A tryptophan on one helix of the target, an archaeal DUF317 domain-containing protein, marks the site considered here. Around it lie charged side chains and a loop carrying a proline, and facing them are two helices of a 69-residue minibinder.

Target sequence: MTPPGAPNPAVYRELRDVLRRQPEITETWYEPDAVQQRYLVASVAPSRIEPPTGPDAPQIEVRWRAGSPTRFRIDYTDPNTGFHCGWHRDDDHPDLGATHFQYERPADDEPSHESADFAATTPPKLLWACLDDLFTVRLPTLTGE

Starting binder sequence: VDPDEPLRAAQREAFREWRAIRSRLYRVVAASGDEGVYRQQLFALNLALDALERRLARLQREHDRAMRQ

Backbone model:
């Protein structure tokens, strides 16, 4: 029985399995460690994204917590360029709905926010949708120059 | 001339195929698809990835043999 807002190891295993089946992802681990599991982290192969980046590996951080409402964050950071983006489910932007997409290019003065309405209702399905959108739409659109 | 180019080309092809299958799965998820359909598509993706990995391993062995000669 996982308390509200606490990590759920079974859910994190499902999310890790989703990440490990992505062609762009090379490694996954937990932060700070496998016992505490505050975040699930994945490294991205810089040559496997479009457009390619490098030499440093971008990272994806996933945080999911059971609760009412359920909260999650999926964040992507490219250390080579300073670009970052993510999908966040929280109450910070009620006019955008429960989930929003946020991005910030290094030249931006502040982050941009957009509605992100996925029909997915389970954490693994939501993560699949976000990762496909990230790698096939958002990265080419927001970092393609 | 880069002796690893045929391997890298095969890798790029394999990753393109995988991304196409993932985009199909995404469309199923986005359309609020049946849980059974989602599981079926995920299973198909895993089979396709396993086949692609076996293909890449075979190509790597053939390349390594050729380079030793």
């Amino acid at each position: 029985m996982t308390p509200p807002g606490a990590p759920n190891p079974a859910v994190y295993r499902e999310l890790r399995d989703v990440l490990r089946r992505q062609p762009e992802i090379t490694e996954t681990w937990y932060e700070p460690d496998a016992v505490q599991q505050r975040y699930l982290v994945a490294s991205v192969a810089p040559s496997r994204i479009e457009p390619p980046t490098g030499p440093d590996a971008p990272q994806i951080e996933v945080r999911w917590r059971a609760g009412s409402p359920t909260r999650f964050r999926i964040d992507y950071t490219d250390p080579n360029t300073g670009f970052h983006c993510g999908w966040h489910r929280d109450d910070d932007h009620p006019d955008l709905g429960a989930t929003h997409f946020q991005y910030e290019r290094p030249a931006d003065d502040e982050p941009s926010h957009e509605s992100a309405d996925f029909a997915a209702t389970t954490p693994p399905k939501l993560l699949w949708a976000c990762l496909d959108d990230l790698f096939t739409v958002r990265l080419p659109t927001l970092t393609g120059e | 001339v880069d002796p690893d180019e045929p391997l890298r080309a095969a890798q790029r092809e394999a990753f393109r195929e995988w991304r196409a299958i993932r985009s199909r799965l995404y469309r199923v998820v986005a359309a609020s698809g049946d849980e059974g359909v989602y599981r079926q598509q995920l299973f198909a993706l895993n089979l396709a990835l396993d086949a692609l990995e076996r293909r890449l391993a075979r190509l790597q062995r053939e390349h390594d043999r050729a380079m030793r000669q």

All structures here are predictions, and every outcome is computed from their interfaces rather than measured.

The tryptophan is the target's Trp128, flanked by Lys125 and Asp132, while the stretch from Arg21 to Glu24 forms a neighbouring patch. Each mutant is compared with the parent sequence, meaning the best binder so far, and its substitutions are carried forward only if it ranks higher.

The first mutant combines p.Arg22Ala and p.Leu47Asp. On helix 1, binder Arg22 hydrogen-bonds to target Gln22, forms salt bridges with Glu24 and Asp132, and lies against Trp128 and Phe135. Binder Leu47, on helix 2, has no regular partner. The mutant ranks far higher and becomes the parent sequence. Ala22 only grazes the target and Asp47 stays clear, but the binder shifts: its Arg19 picks up target Gln22, Pro23 and Glu24, while polar bonds to target Arg21 are lost. These contacts do not readily explain the gain, and neither substitution can be credited alone.

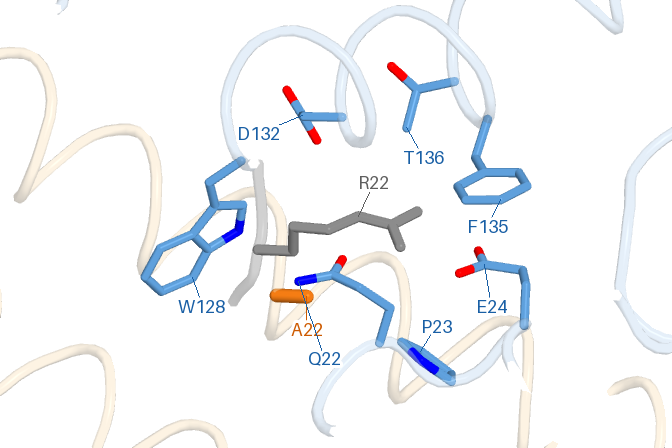
The site of p.Arg22Ala, with the old side chain in gray, the new one in orange, and target residues including Gln22, Glu24, Trp128 and Asp132 in blue. The close-ups each come from a single predicted structure, whose polar contacts are dashed; the text follows the consensus of the predictions, so the two can differ.

Next come p.Ser23Arg and p.Glu35Gln. Ser23, on binder helix 1, hydrogen-bonds to target Asp132, and Glu35, on helix 2, just brushes target Lys125. Predicted affinity is far lower, and the binder can no longer be placed reliably. Although arginine can pair with aspartate, it may be too long for a spot where serine already reaches; the second substitution leaves this uncertain.

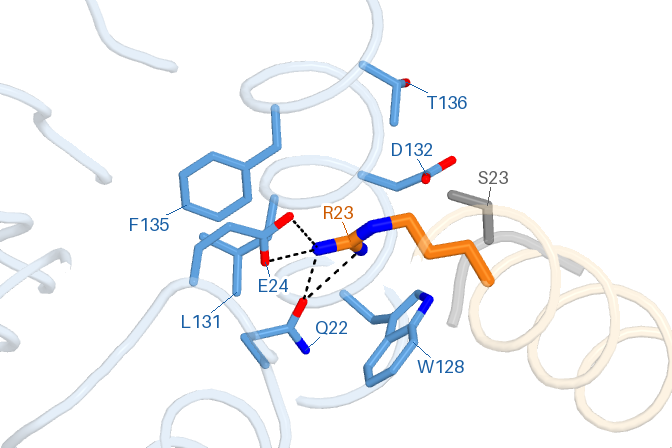
Binder p.Ser23Arg beside target Trp128, Asp132, Phe135 and Thr136.

The substitution p.Phe43Asp changes a helix 2 residue that makes no consistent contact with the target. This mutant ranks lower. The aspartate finds no partner either, so the contacts offer no explanation, though its poor helix-forming tendency could play a part.

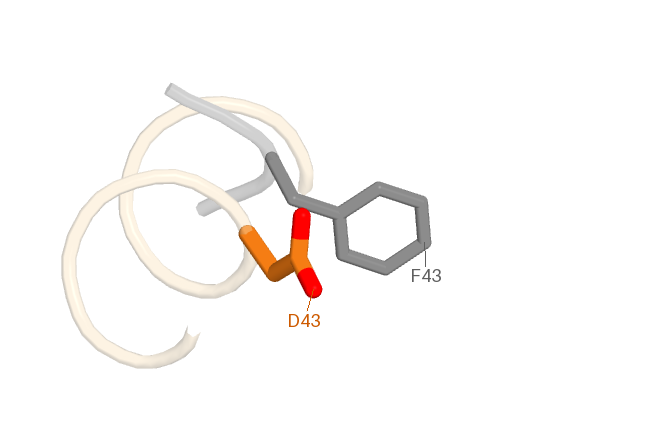
Binder p.Phe43Asp, with the old binder laid onto the new pose and no target residue near enough to draw.

In p.Tyr26Trp with p.Tyr38His, each helix exchanges a ring. Tyr26, on helix 1, rests on target Trp128 and Ala129, while Tyr38, on helix 2, covers target Pro124, Lys125 and Trp128. The pair is predicted to impair binding severely. Trp26 extends to target Lys125 and Asp132 as well, but His38 disengages, and binder Leu45 and Asn46 lose their packing. A larger ring on one helix and a smaller one on the other may tilt helix 2 away.

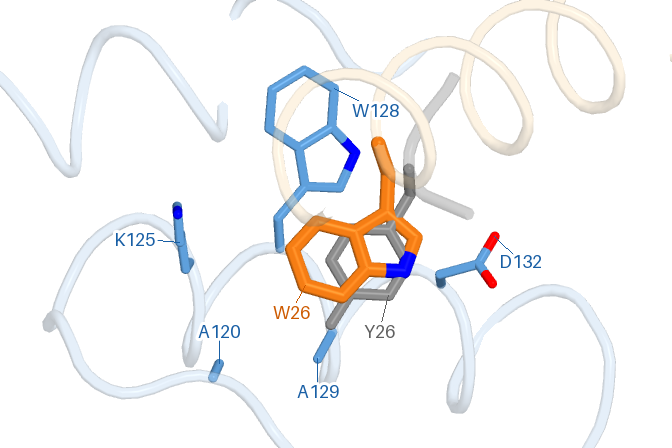
Binder p.Tyr26Trp among target Lys125, Trp128, Ala129 and Asp132.

Consider p.Phe15Leu with p.Leu25Tyr, both on helix 1, where Phe15 lies against target Arg48 and Leu25 against target Trp128. The result ranks far lower. Both new residues keep those partners, and salt bridges form to target Arg21, yet binder Tyr38 loses its whole patch. One reading is that the bulkier Tyr25 crowds it off the tryptophan, although Leu15 may share the cost.

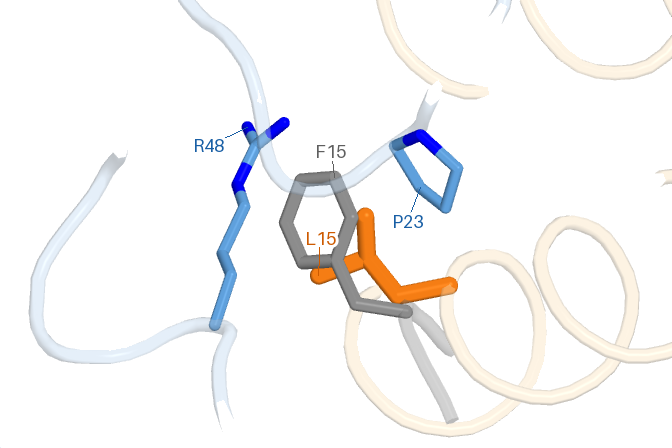
Binder p.Phe15Leu next to target Pro23 and Arg48.

On helix 2, p.Tyr38Val is paired with p.Leu52Tyr. Tyr38 spans target Pro124, Lys125 and Trp128, whereas Leu52 has no lasting contact in this parent sequence. Predicted affinity is much lower. Val38 touches only target Lys125, and Tyr52 gains no partner. A short, branched valine probably cannot cover the surface that a flat ring does, though its effect is not isolated.

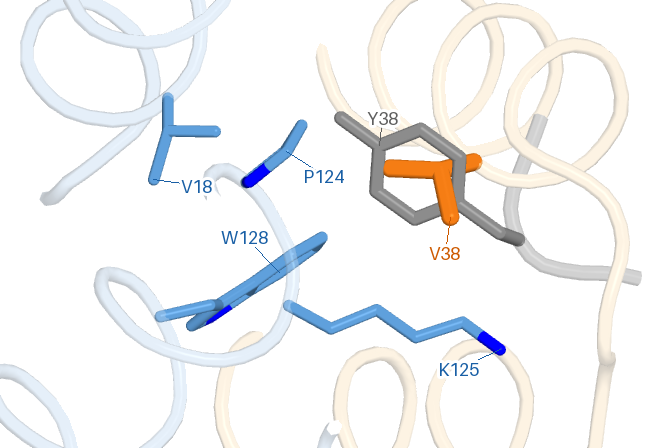
Binder p.Tyr38Val facing target Val18, Pro124, Lys125 and Trp128.

Now take p.Arg19Phe, on helix 1. Binder Arg19 hydrogen-bonds to target Gln22, pairs with Glu24 and Asp132, and leans on Pro23, Phe135 and Thr136. The substitution is predicted to impair binding greatly, and no trustworthy arrangement of the complex emerges. Phenylalanine offers neither charge nor hydrogen-bond donors, so it likely leaves this acidic patch without a partner.

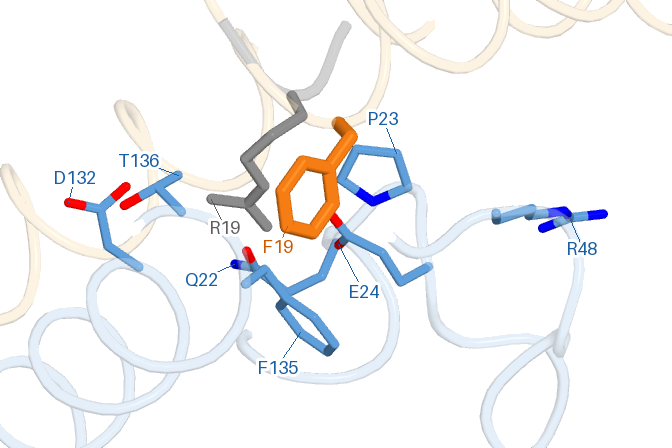
Binder p.Arg19Phe, laid onto the parent sequence's pose, near target Gln22, Glu24, Asp132 and Phe135.

Another mutant joins p.Trp18Phe to p.Asn46Gly. Trp18, on helix 1, sits on target Pro23, and Asn46, on helix 2, against target Arg21. It ranks higher, and both substitutions enter the parent sequence. Phe18 retains the proline, while Gly46 scarcely meets the arginine. Binder Leu42 gains a backbone hydrogen bond to target Arg21, and binder Arg16 and Glu53 form salt bridges with target Glu50 and Arg48, respectively. Less bulk at one or both positions may let the helices settle more snugly.

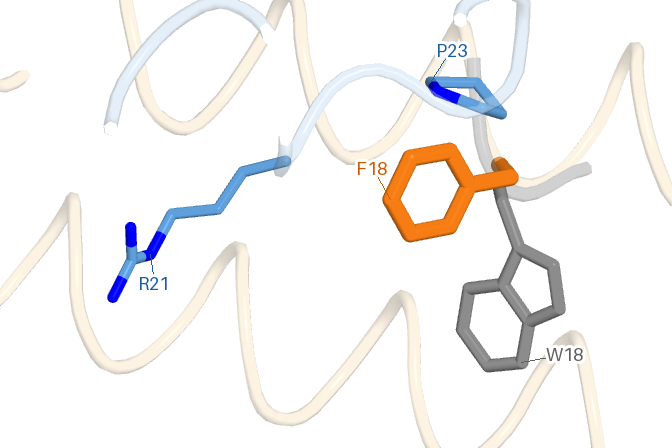
Binder p.Trp18Phe alongside target Arg21 and Pro23.

The substitutions p.Leu45Trp and p.Leu49Gln lie a turn apart on helix 2. Leu45 touches target Arg21 and Trp128, and Leu49 touches target Arg21 and Pro23. Together they give a far lower predicted affinity. Trp45 adds a hydrogen bond to the backbone of target Arg21, but Gln49 lets go of the proline, and the binder loses both the Leu42 hydrogen bond and the Glu53 salt bridge. Extra bulk or polarity seems to disturb a close fit, and a new bond does not make up for it.

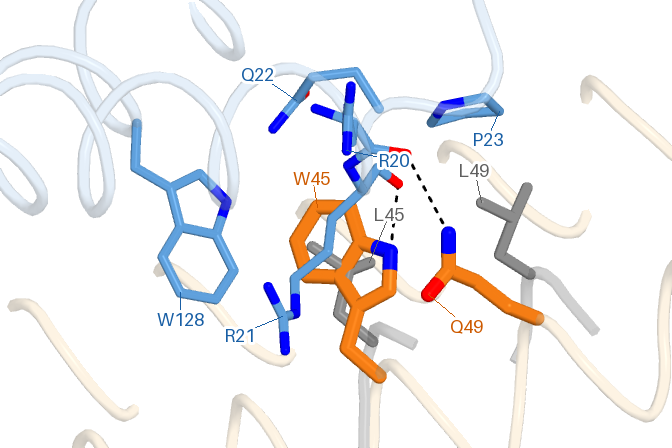
Binder p.Leu45Trp and p.Leu49Gln with target Arg21, Gln22, Pro23 and Trp128.

With p.Gly46Gln, a side chain is added where binder helix 2 only skims target Arg21. This mutant ranks far lower, and its position on the target is uncertain. Since glycine also featured in the gain over asparagine, the target's arginine plausibly needs room here.

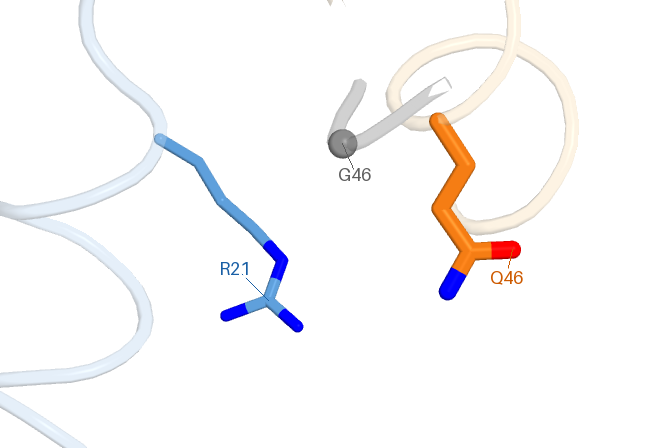
Binder p.Gly46Gln, laid onto the parent sequence's pose, opposite target Arg21.

The single substitution p.Tyr26Leu replaces the helix 1 ring that meets target Trp128 and Ala129. Predicted affinity is far lower, with no dependable model of the complex. Hydrophobic character alone appears insufficient. Taken with the earlier paired mutant carrying tryptophan, this suggests that tyrosine's particular size and shape suit the spot.

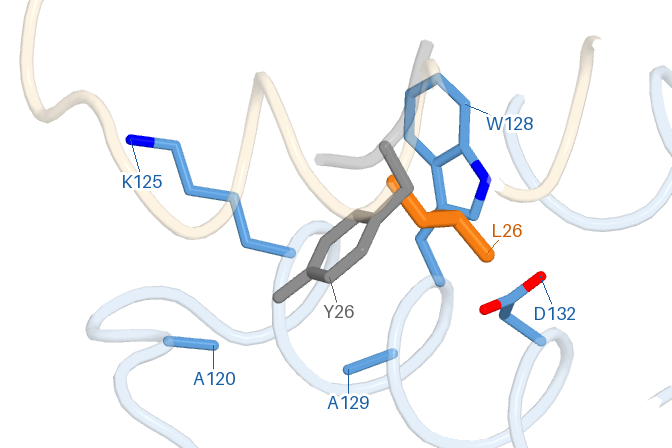
Binder p.Tyr26Leu, superimposed on the parent sequence's pose, by target Lys125, Trp128, Ala129 and Asp132.

Here p.Phe15Leu accompanies p.Arg54Ala. Binder Phe15 rests on target Arg48, while Arg54, on helix 2, has no steady partner. The combination is predicted to impair binding sharply, and the binder has no well-defined placement. Leucine cannot stack against arginine's charged group as an aromatic face can, which may matter, but Arg54 could also help stabilize the binder itself.

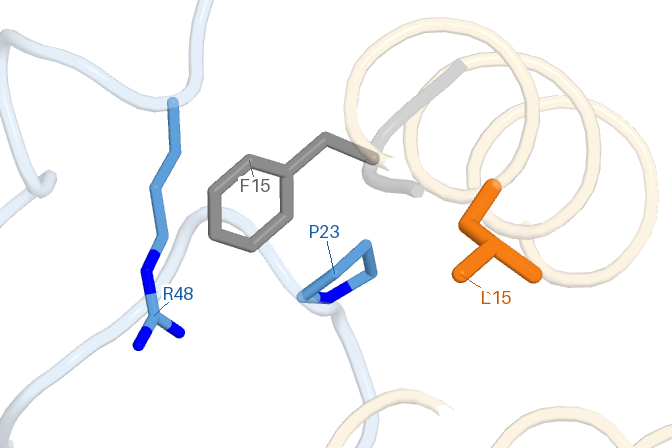
Binder p.Phe15Leu, laid onto the parent sequence's pose, with target Pro23 and Arg48.

The substitution p.Ala22Arg revisits helix 1, where the alanine makes only glancing contact with target Trp128. The mutant ranks far higher and takes over as the parent sequence. Arg22 again hydrogen-bonds to target Gln22, bridges Glu24 and Asp132, and lies along Trp128 and Phe135. Binder Gln41 joins the packing on the tryptophan, while binder Arg19 gives up target Gln22 and Glu24, and binder Arg16 loses its salt bridge. Arginine likely fits because its long stem covers aromatic surface while its charged tip reaches the acids. The first mutant's gain therefore does not show a general preference for alanine: it may have come from p.Leu47Asp, or depended on the residues then at positions 18 and 46.

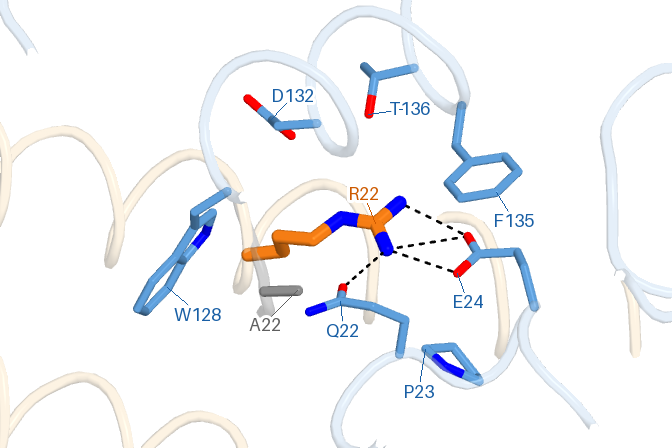
Binder p.Ala22Arg amid target Gln22, Glu24, Trp128, Asp132 and Phe135.

Both p.Phe15Leu and p.Glu53Tyr alter partners of target Arg48, which lies against Phe15 of helix 1 and forms a salt bridge with Glu53 of helix 2. Predicted affinity is much lower, and the modelled complex is unreliable. Removing a ring and a counter-charge may release this edge of the interface. Every mutant with Leu15 ranks far lower than its parent sequence, but none tests it alone.

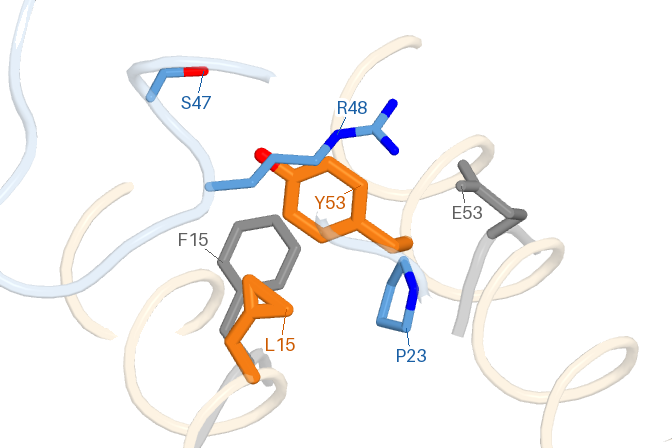
Binder p.Phe15Leu and p.Glu53Tyr around target Pro23, Ser47 and Arg48.

On helix 1, p.Phe18Arg comes with p.Arg22His. Phe18 covers target Pro23, and Arg22 holds the network around target Glu24, Trp128 and Asp132. This mutant ranks far lower and cannot be positioned with confidence. Histidine is short and mostly neutral, and arginine is a poor stand-in for a ring against proline, so either could be responsible.

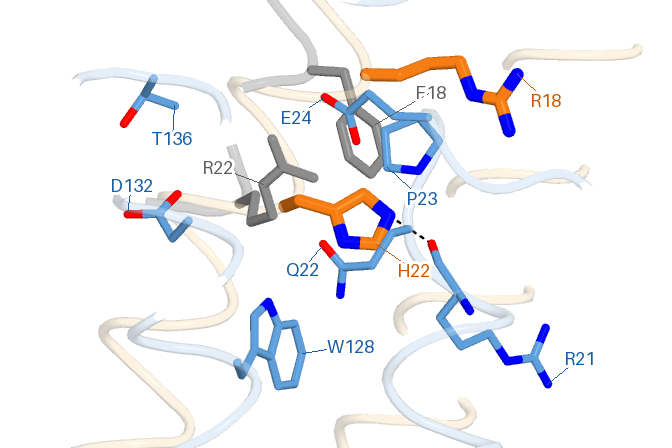
Binder p.Arg22His and p.Phe18Arg near target Gln22, Pro23, Glu24, Trp128 and Asp132.

Turn to p.Leu42Phe with p.Asp47Arg, on helix 2. Leu42 touches target Arg21 and Trp128 and hydrogen-bonds to that arginine through its backbone; Asp47 has no regular contact. Predicted affinity is about the same, so the parent sequence stays. Phe42 additionally reaches target Asp17 and Val18, while binder Tyr38 slips off target Pro124. Position 42 seems to have room for a ring and position 47 to tolerate either charge, unless opposing effects cancel.

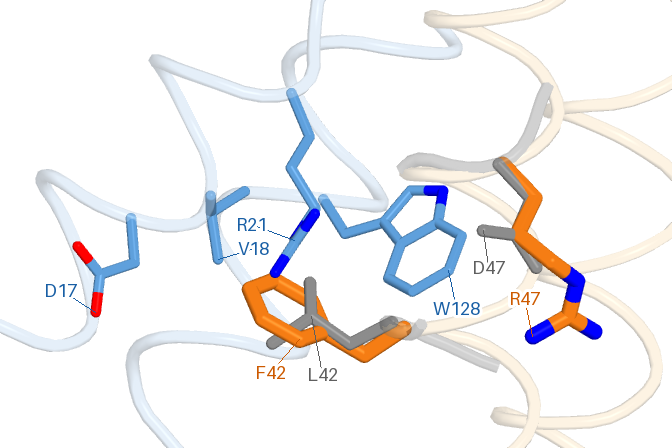
Binder p.Leu42Phe and p.Asp47Arg with target Asp17, Val18, Arg21 and Trp128.

In p.Arg22Leu, the residue exchanged is the binder arginine that engages target Gln22, Glu24, Trp128, Asp132 and Phe135. The substitution is predicted to impair binding heavily, leaving no credible bound arrangement. Leucine might cover the rings, but it cannot satisfy the acids, which supports a role for the charged tip in this parent sequence.

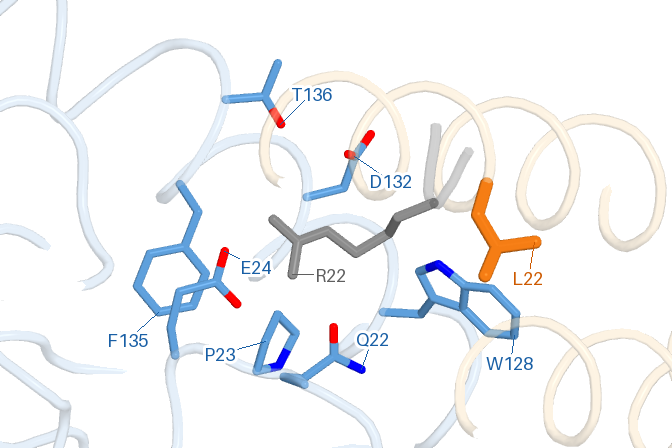
Binder p.Arg22Leu, laid onto the parent sequence's pose, among target Gln22, Glu24, Trp128, Asp132 and Phe135.

The best design overall is the one produced by p.Ala22Arg. It ranks far higher than the start and has a confidently predicted interface. With Arg22 restored, it differs from the start only by p.Trp18Phe, p.Asn46Gly and p.Leu47Asp.

Final binder sequence: VDPDEPLRAAQREAFREFRAIRSRLYRVVAASGDEGVYRQQLFALGDALDALERRLARLQREHDRAMRQ

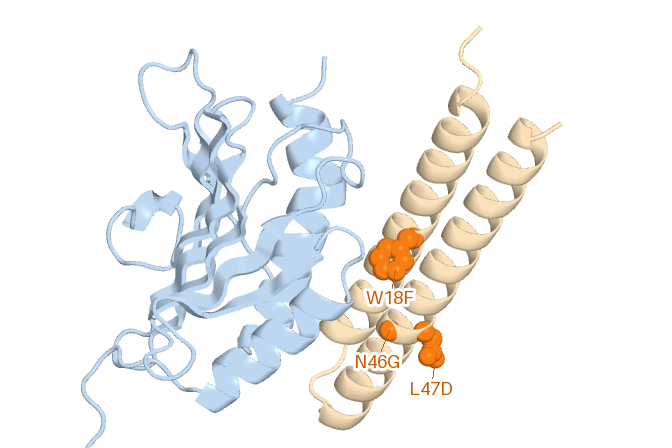
The whole final complex, with the target in pale blue, the binder in pale orange, and side chains that differ from the start as orange spheres.

The predictions favor a binder that surrounds target Trp128 with well-fitted, largely nonpolar side chains: tyrosines at 26 and 38, leucines at 25 and 45, and leucine or phenylalanine at 42. Beside this cluster they favor arginine at 22, spanning target Glu24 and Asp132, and a small hydrogen-bond donor, serine, at 23. Binder Phe18 and Leu49 cover target Pro23, binder Phe15 and Glu53 offer a ring and a negative charge to target Arg48, and glycine at 46 leaves space for target Arg21.

The clearest things to avoid, from single substitutions in the binder, are leucine at 22 or 26, glutamine at 46, phenylalanine at 19 while that position serves the acidic patch, and, less severely, aspartate at 43. Paired substitutions also argue against shrinking the ring at 38, losing the one at 15, or enlarging residues 23, 25 and 45. In these models, a residue that gains contacts is of little use if the rest of the binder loses its fit.